Designing an antibody Fv against a DUF4274 protein

The target is a DUF4274 domain-containing protein from Bacillota. Its binding site consists of a loop and the helix that follows it.

Target sequence: MVYNDLRSKLNEYNWDDGFEIPKQILAAPSCDLALALEIFYLSDGYAFLDDSTKTTDLKEWGKFIAVLYDDILNDKFPKTSTAFEIPLSQVQKYKLQKKGISKNFLTDL

Starting antibody Fv: VH: QVQLVQSGAEVKKPGASVKVSCKAFGYTLTDYDMHWVRQAPGQGLEWVGWIDDDDDKTNYAQKFQGRVTMTRDTSISTAYMELSRLRSDDTAVYYCARDGEDSIDMSIWGQGTMVTVSS VL: DIQMTQSPSSVSASVGDRVTIACRASESIVIYVNWYQQRPGKAPQLLIYAASILQSGVPSRFSGSGSGTDFTLTINSLQPEDFATYYCQQSRSMPATFGGGTKLEIK

The predicted pose of the binder on its target:
């Protein structure tokens, strides 16, 4: 599946429909770091970074977000020329950095 | 009930300093960042600075750098803003404002403290 | 520093009218704009944060939209208590910066 197909799948996806489509996108060889970060933040990744114990944890979300977090942290996704602006304020980034959150989640691409 | 209560109005001469207090009720002062914002008579809102909830790191607007100090005394749940070397264009209402949980807004405001600087 | 240009500076309207206030950032602030209402002699009150999220207790006649650099506040069916000054404010970067304000006056 080529990158444009993944983009189309994400654009058509309704987040009320569970995580199967996001998992398929993330598993594709053409999924880059920018797309993975976009999916992470669209799936409420800030809440996970802020306090991973704060979840009244729907089991499915908790499994999904933790796996995606680990994959980003461990450089699973290739960097390309695709841009992505991290959707966090300067203060939010500062507080996450103090908690030890990796720059993988905090640096604009 | 969450609320911020500020110290009373001040009249100062040019060259003096003022220290405005902001006492927090109904929440723990160290759980939320604090902003200070001023408003000259008939004018808009102007951000003065910010102090972090945890480590007291501060960030001040450039025009106040070197003249403003923001501190906290957590034992009495009170934040402070001190502005030195006052001049007439520092005449304004000074507000403290608590940041929200996501650190992106100013959700709770004090009632304001009028500081008048006149010769 | 990020400049916030707010328009109009004032508007006259009647109870029941719809009013739209615009705010433009000098660079992308993604969604990090807040809207405040200030009644005469009172402290500002948060209406909307993150461009479109209503603060608890704010009437649904207020709405916000936009992303990037262009944002709007809309007030549907104005009420007597809505005649006030409105400010946008960016929270993407420090220093936080406010728009110049829009004074909403009764016609």
């Amino acid at each position: 599946m080529v990158y444009n197909d993944l983009r189309s799948k994400l654009n058509e996806y309704n987040w009320d429909d569970g995580f199967e489509i996001p998992k398929q996108i993330l598993a594709a060889p053409s999924c880059d770091l920018a797309l993975a970060l976009e999916i992470f933040y669209l799936s409420d990744g800030y809440a996970f970074l802020d306090d991973s114990t704060k979840t009244t944890d729907l089991k499915e979300w908790g499994k999904f977000i933790a796996v995606l977090y680990d994959d980003i942290l461990n450089d699973k996704f290739p960097k390309t020329s695709t841009a992505f602006e991290i959707p966090l304020s300067q203060v939010q980034k500062y507080k996450l950095q103090k908690k030890g959150i990796s720059k993988n989640f905090l640096t604009d691409l | 009930q969450v609320q911020l209560v500020q110290s009373g109005a001040e009249v100062k001469k040019p060259g003096a300093s003022v220290k405005v207090s902001c006492k927090a009720f109904g929440y723990t002062l160290t759980d939320y960042d604090m902003h200070w914002v001023r408003q000259a008579p008939g004018q808009g809102l102007e951000w003065v600075g910010w102090i972090d909830d945890d480590d007291d790191k501060t960030n001040y607007a450039q025009k106040f750098q070197g003249r403003v100090t923001m501190t906290r005394d957590t034992s009495i749940s009170t934040a402070y803003m001190e502005l030195s070397r006052l001049r007439s264009d520092d005449t304004a209402v000074y507000y403290c404002a608590r940041d929200g949980e996501d650190s992106i807004d100013m959700s709770i405001w004090g009632q304001g403290t009028m500081v008048t600087v006149s010769s | 520093d990020i400049q916030m240009t707010q328009s109009p500076s004032s508007v006259s309207a009647s109870v029941g009218d719809r009013v739209t206030i615009a705010c433009r950032a000098s660079e992308s602030i993604v969604i990090y704009v807040n809207w405040y209402q200030q009644r005469p002699g009172k402290a500002p009150q948060l209406l909307i944060y993150a461009a479109s999220i209503l603060q608890s207790g704010v009437p649904s006649r207020f709405s916000g939209s936009g992303s990037g650099t262009d944002f709007t506040l809309t007030i549907n069916s104005l009420q007597p208590e809505d005649f006030a000054t409105y400010y946008c404010q960016q929270s993407r970067s420090m220093p936080a910066t406010f728009g110049g304000g829009t004074k909403l006056e009764i016609k």

The target loop runs through E85, I86, P87, L88 and S89, and the helix presents Q90, V91, Q92, Y94, K95 and K98. Numbering is sequential along each chain and follows no antibody scheme. All structures and binding effects here are computed, not measured. Each trial modifies the current lead, which at first is the starting Fv.

1. Heavy-chain D52V+D55E+S103V+I104L changes residues facing the helix. D52 forms salt bridges with target K95 and K98, D55 contacts target Y94 and K98, S103 lies against target V91 and K95, and I104 meets target Q92. The result is a large predicted loss. The variant cannot be placed reliably on the target. Removing the charge at position 52 may contribute, but the substitutions cannot be judged separately.

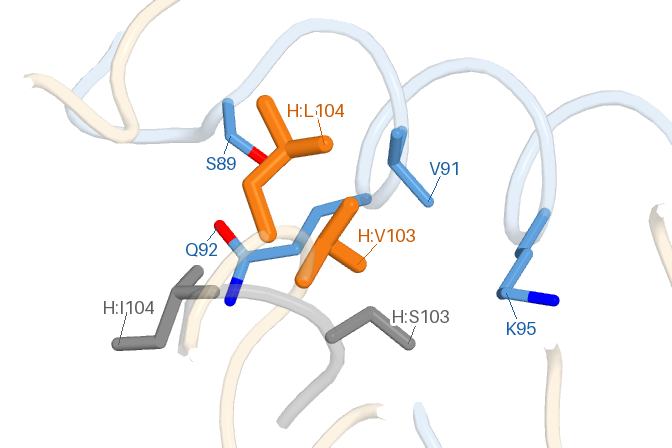
Heavy-chain S103V+I104L is overlaid on the lead's pose near target S89, V91, Q92 and K95, with old side chains gray, new ones orange and target residues blue. Throughout, dashed lines are the polar contacts of just the one model drawn; the discussion ignores those that don't recur across predictions.

2. Heavy-chain D102L+S103T is combined with light-chain S91F+R92K. The old heavy-chain pair contacts target V91, Q92 and K95, while light-chain S91 grazes target S89 and light-chain R92 engages target E85 and the nearby backbone. This variant scores below the current lead. Its binding geometry is uncertain, leaving no contacts to explain why.

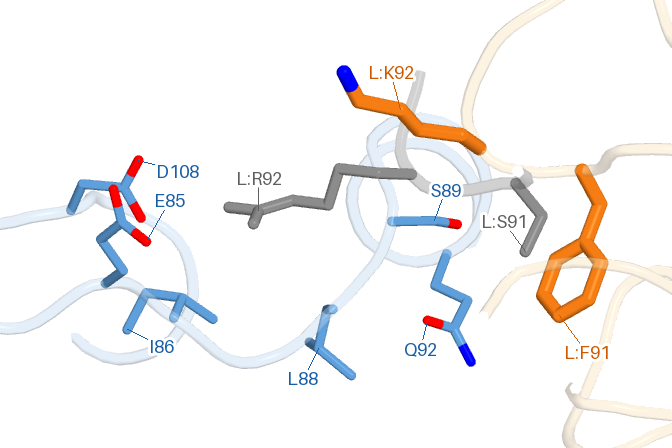
Light-chain S91F+R92K is shown with target E85, I86, L88, S89, Q92 and D108.

3. Heavy-chain D52T+D55R+D102F and light-chain R92T replace salt-bridge partners of target E85, K95 and K98, along with a residue making a backbone hydrogen bond to target Q92. The design is predicted to bind much more weakly. No dependable pose emerges, but removing acids and adding an arginine beside the target lysines is plausibly unfavorable.

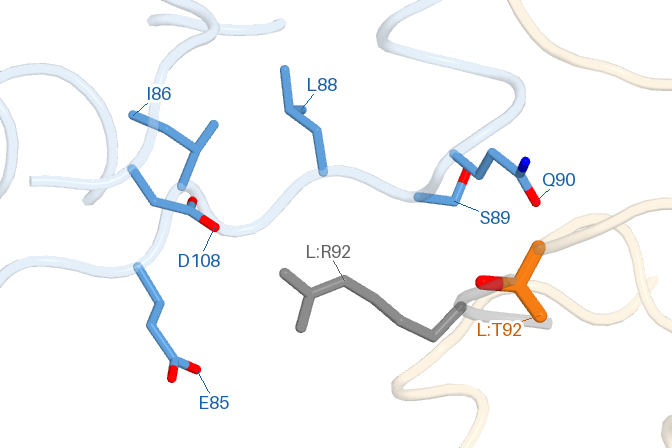
Light-chain R92T appears with target E85, I86, L88, S89, Q90 and D108.

4. Heavy-chain S103I, beside target V91 and K95, accompanies light-chain S91G+R92Y+M94G. Light-chain R92 holds the target loop, and light-chain M94 rests against target Q90 and V91. The combination scores far below the current lead. Its contacts are unresolved, though the glycines might loosen CDR-L3 while tyrosine gives up the charge facing target E85.

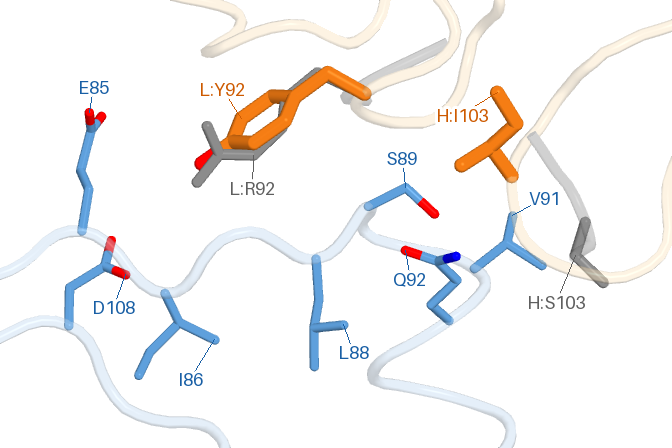
Light-chain R92Y and heavy-chain S103I are overlaid on the lead's pose near target E85, L88, V91 and Q92.

5. Heavy-chain W50I alone replaces a tryptophan lying against target V91 and Y94. A large predicted loss follows. Although the new pose is unreliable, the isolated substitution suggests that the broad indole ring supplies packing that isoleucine cannot, despite also being hydrophobic.

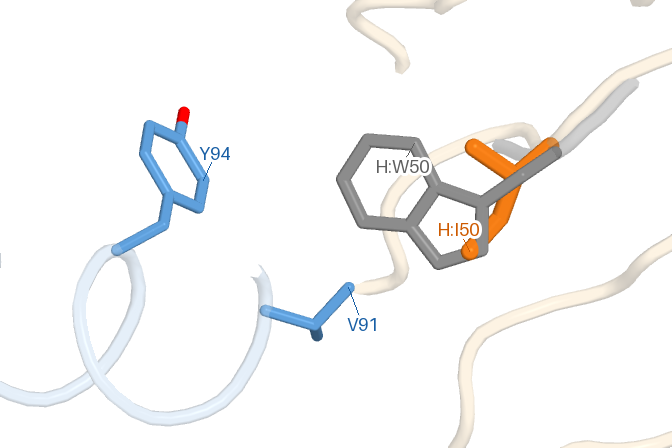
Heavy-chain W50I is overlaid on the lead's pose beside target V91 and Y94.

6. Heavy-chain D55W removes an acid that hydrogen-bonds to target Y94 and pairs with target K98. Predicted binding is essentially unchanged, so the substitution is not kept. The tryptophan leans on K98, heavy-chain D52 takes over the bond to Y94, and heavy-chain D53 gains a salt bridge with K98. Neighboring acids appear to compensate.

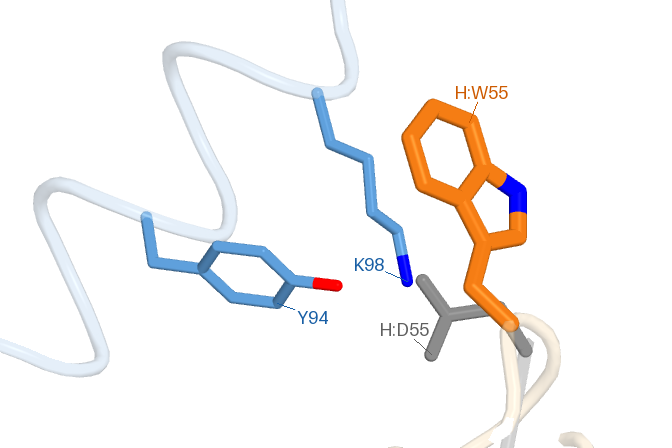
Heavy-chain D55W is shown beside target Y94 and K98.

7. Heavy-chain K57H+S103N joins light-chain V33L+R92K. The old heavy-chain residues touch target Y94, V91 and K95, light-chain R92 engages the loop, and light-chain V33 has no consistent target contact. The variant scores about level with the current lead, which stays. Histidine and asparagine preserve the packing. Lysine retains the salt bridge to target E85 and the backbone bond with Q90, but loses hydrogen bonds to the I86 and L88 backbone, suggesting that these are dispensable or offset here.

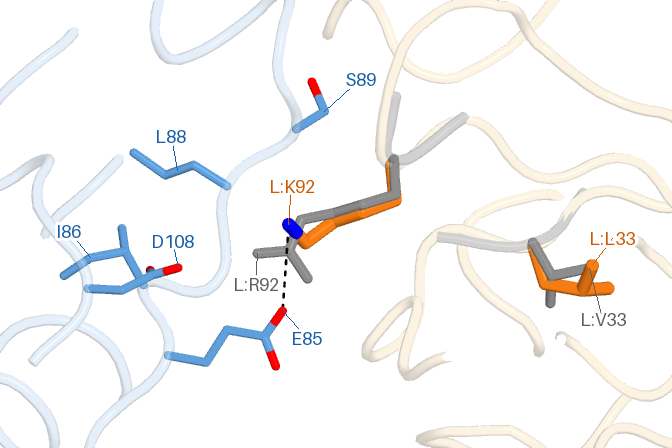
Light-chain V33L+R92K is drawn with target E85, I86, L88, S89 and D108.

8. Light-chain S91E puts an acid in place of a serine that only brushes target S89. This is a poorer predicted binder. There is no trustworthy pose to inspect, but a longer, charged side chain may fit badly within this part of the antibody.

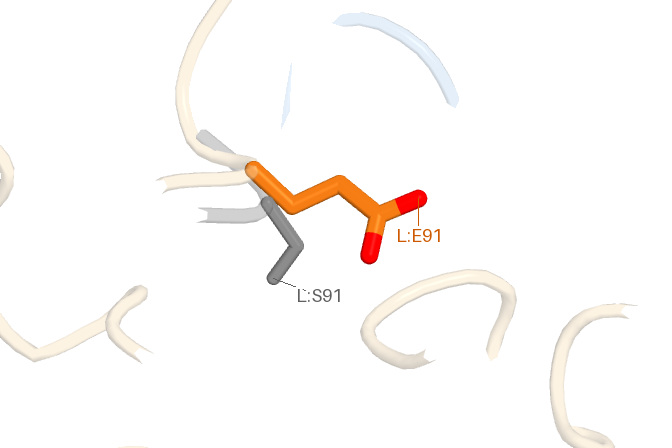
Light-chain S91E is shown with no target residue close enough to draw.

9. Heavy-chain D33E+D54E lengthens acids paired with target K95 and K98, while light-chain Y32T+R92N alters residues facing the loop. Light-chain Y32 covers target P87, L88 and S89. Binding is predicted to be far weaker. The complex is poorly defined, and losing the ring and the positive charge together is one possible cause.

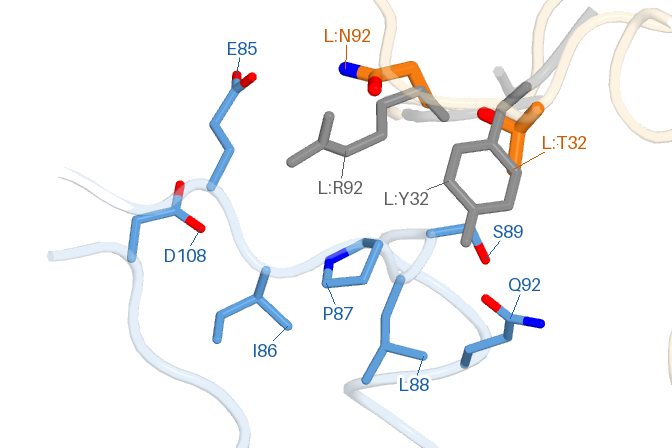
Light-chain Y32T+R92N is overlaid on the lead's pose near target E85, P87, L88, S89 and Q92.

10. Heavy-chain D33E+D52Y+D102Q comes with light-chain Y32W. The old heavy-chain acids contact target Q92, K95 and K98, and the light-chain tyrosine lies along the loop. The predicted loss is large. Every new side chain is bigger, so crowding could add to the cost of lost charge, although no reliable pose supports this.

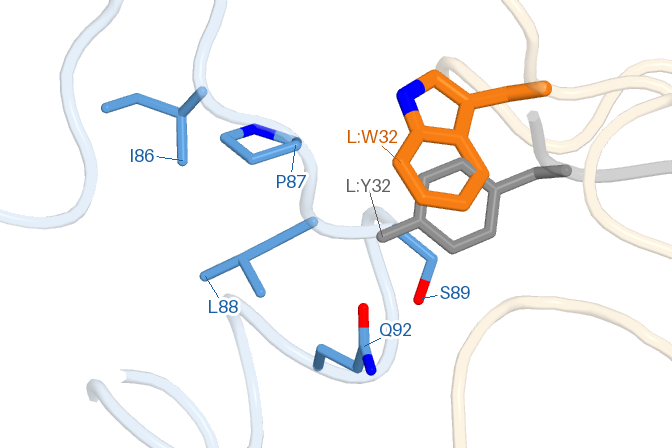
Light-chain Y32W appears beside target I86, P87, L88, S89 and Q92.

11. Light-chain Y32F removes just the hydroxyl from a tyrosine that hydrogen-bonds to target Q92 and the backbone of P87 and L88. The variant is predicted to bind more tightly and becomes the current lead. Phenylalanine loses those bonds but still covers target P87, L88 and S89. The ring seems to be the useful part, and the hydroxyl's bonds may not repay the cost of taking it out of water.

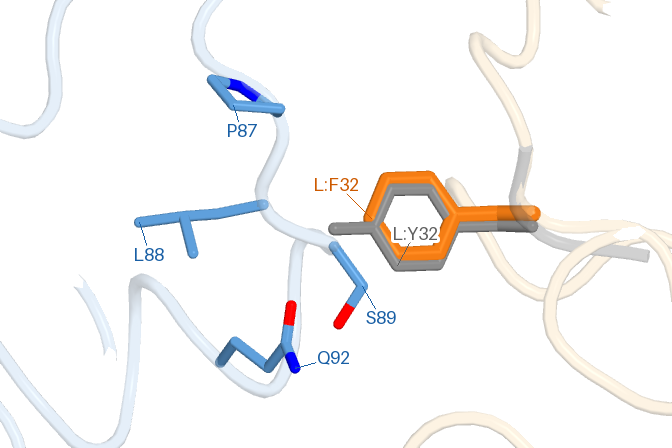
Light-chain Y32F is shown against target P87, L88, S89 and Q92.

12. On the lead carrying light-chain F32, heavy-chain D52I+D55Q+K57L+S103K changes residues contacting target V91, Y94, K95 and K98. It scores far below that lead. Heavy-chain I52 and L57 lie against target Y94, and heavy-chain K103 makes a backbone hydrogen bond to target S89. However, the salt bridges from heavy-chain positions 52 and 55 vanish, as do those from the unchanged D53 and D54. The new contacts probably cannot replace this charged network.

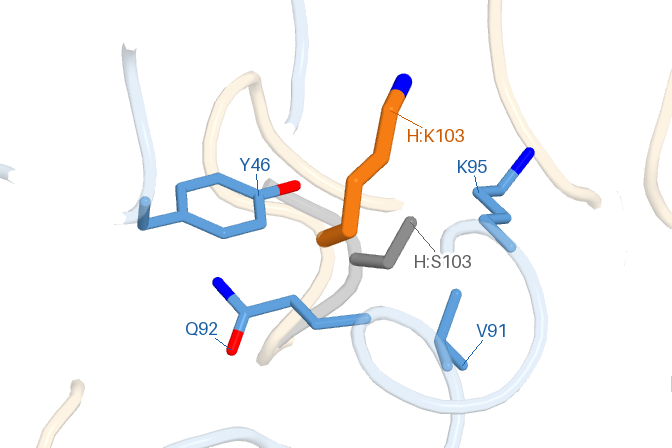
Heavy-chain S103K is drawn with target Y46, V91, Q92 and K95.

13. Heavy-chain D52Y alone replaces the acid bridging target K95 and K98. The design is predicted to bind more weakly. Tyrosine touches both lysines and target Y94, and heavy-chain S103 gains a hydrogen bond to K95, but heavy-chain W50 loses contact with Y94. Charge pairing apparently serves this position better than aromatic bulk.

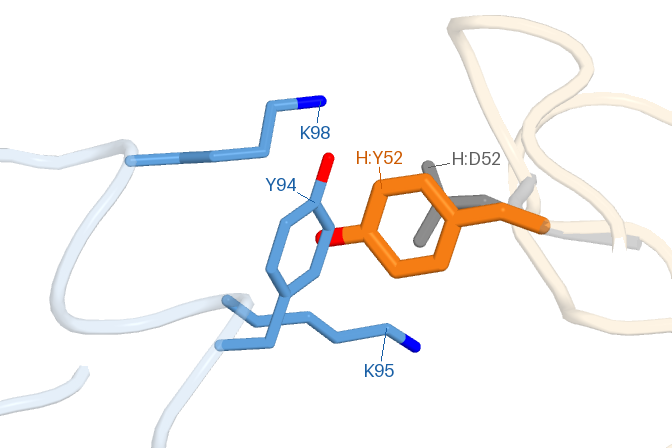
Heavy-chain D52Y appears among target Y94, K95 and K98.

14. Heavy-chain D52M+D54Q+D55M+K57W replaces acids paired with target K95 and K98 and a lysine touching target Y94. This is a much poorer predicted binder. Heavy-chain M52 and W57 rest on Y94, but heavy-chain Q54 and M55 make no lasting contact, and heavy-chain D53 loses its salt bridge to K95. As in trial 12, stripping charge from CDR-H2 is the likely cause.

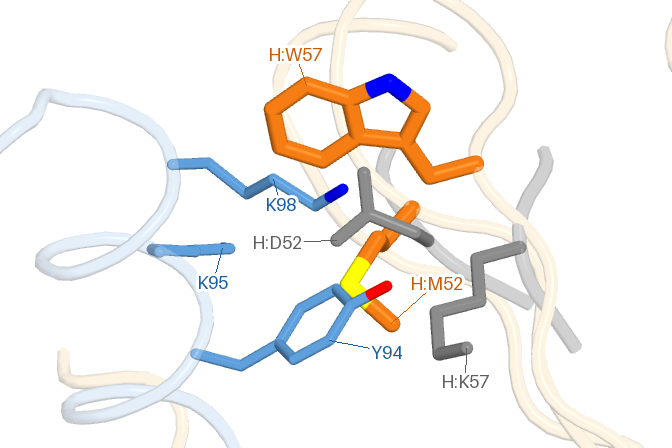
Heavy-chain D52M+K57W is shown with target Y94, K95 and K98.

15. Heavy-chain D54E+K57H is paired with light-chain V30F+R92K. The old heavy-chain residues contact target K98 and Y94, respectively, and light-chain V30 touches target E85 and P87. In this lead, light-chain R92 bonds to the target backbone and pairs with target D108, but sits near the like charge of target K93. The set brings a predicted gain and becomes the current lead. Heavy-chain E54 and H57 keep their positions' contacts, light-chain F30 additionally reaches target I86, and light-chain F32 meets target Q92. Light-chain K92 pairs with E85 and avoids K93, giving up D108 and the bonds to I86 and L88. Contacts from heavy-chain D102 and S103 fade. Broader loop coverage and less repulsion may explain the gain, but no single substitution can be credited.

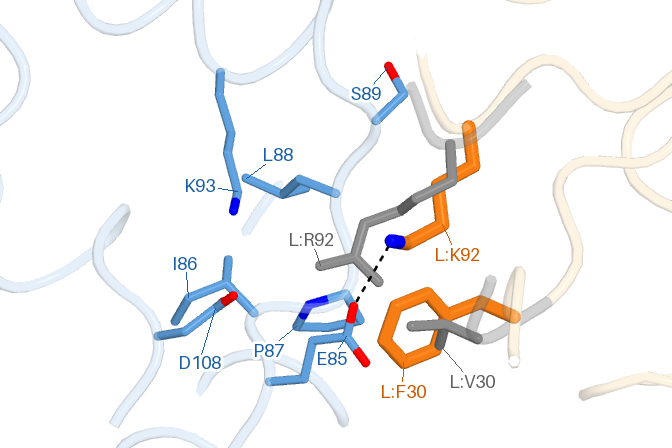
Light-chain V30F+R92K is drawn with target E85, I86, P87, K93 and D108.

16. Heavy-chain D52V+S103V+I104Y and light-chain F30R are applied to the new lead. Heavy-chain D52 bridges the target lysines, heavy-chain S103 skims target V91 and K95, heavy-chain I104 meets target Q92, and light-chain F30 covers target E85 to P87. The outcome is a large predicted loss. The pose is unresolved, but disturbing helix and loop contacts together is a plausible reason.

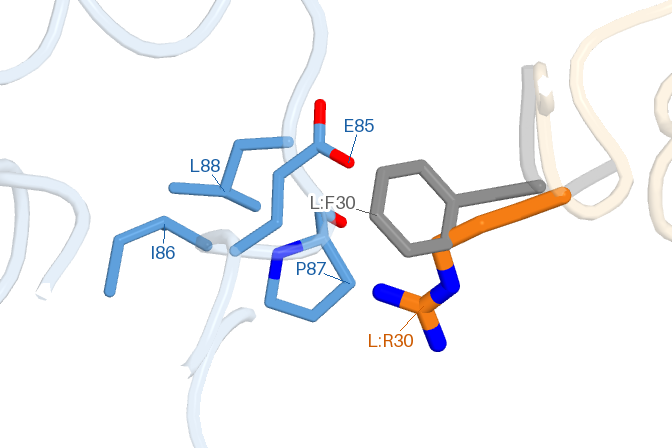
Light-chain F30R is overlaid on the lead's pose near target E85, I86, P87 and L88.

The best design is the lead from trial 15, carrying heavy-chain D54E+K57H and light-chain V30F+Y32F+R92K. It scores far above the starting Fv, and its interface is predicted with moderate confidence.

Final sequence: VH: QVQLVQSGAEVKKPGASVKVSCKAFGYTLTDYDMHWVRQAPGQGLEWVGWIDDEDDHTNYAQKFQGRVTMTRDTSISTAYMELSRLRSDDTAVYYCARDGEDSIDMSIWGQGTMVTVSS VL: DIQMTQSPSSVSASVGDRVTIACRASESIFIFVNWYQQRPGKAPQLLIYAASILQSGVPSRFSGSGSGTDFTLTINSLQPEDFATYYCQQSKSMPATFGGGTKLEIK

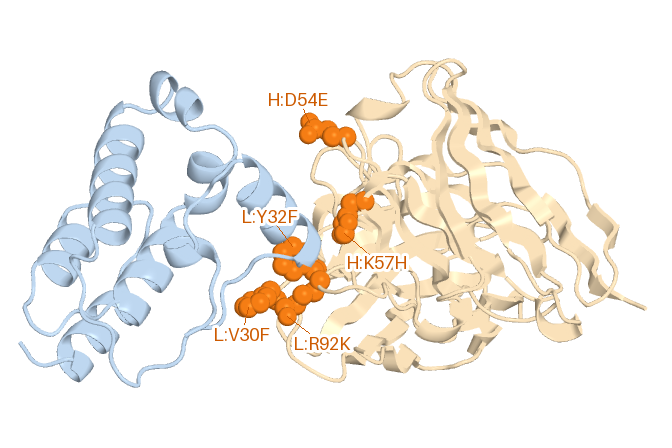
The final complex shows the target in pale blue, the antibody in pale orange and side chains that differ from the start as orange spheres.

Against the target helix, the predictions favor acids at heavy-chain positions 33 and 52 to 55, surrounding target K95 and K98. Heavy-chain D52 is best retained, since every variant replacing it scores lower. Heavy-chain position 54 accepts glutamate in the final combination, and position 55 tolerates tryptophan while its neighbors remain acidic. Target Y94 is best served by keeping heavy-chain W50, with lysine or histidine at heavy-chain position 57. Heavy-chain I104 and light-chain M94 supply nonpolar packing against target Q92 and Q90, though neither is tested alone.

Along the target loop, the predictions favor phenylalanine at light-chain position 32 and, as part of a combination, phenylalanine at light-chain position 30 with lysine at 92 facing target E85. They argue against trading the acidic cluster for hydrophobic residues, shrinking heavy-chain W50, or placing an acid at light-chain position 91, where the small serine remains the best option tried.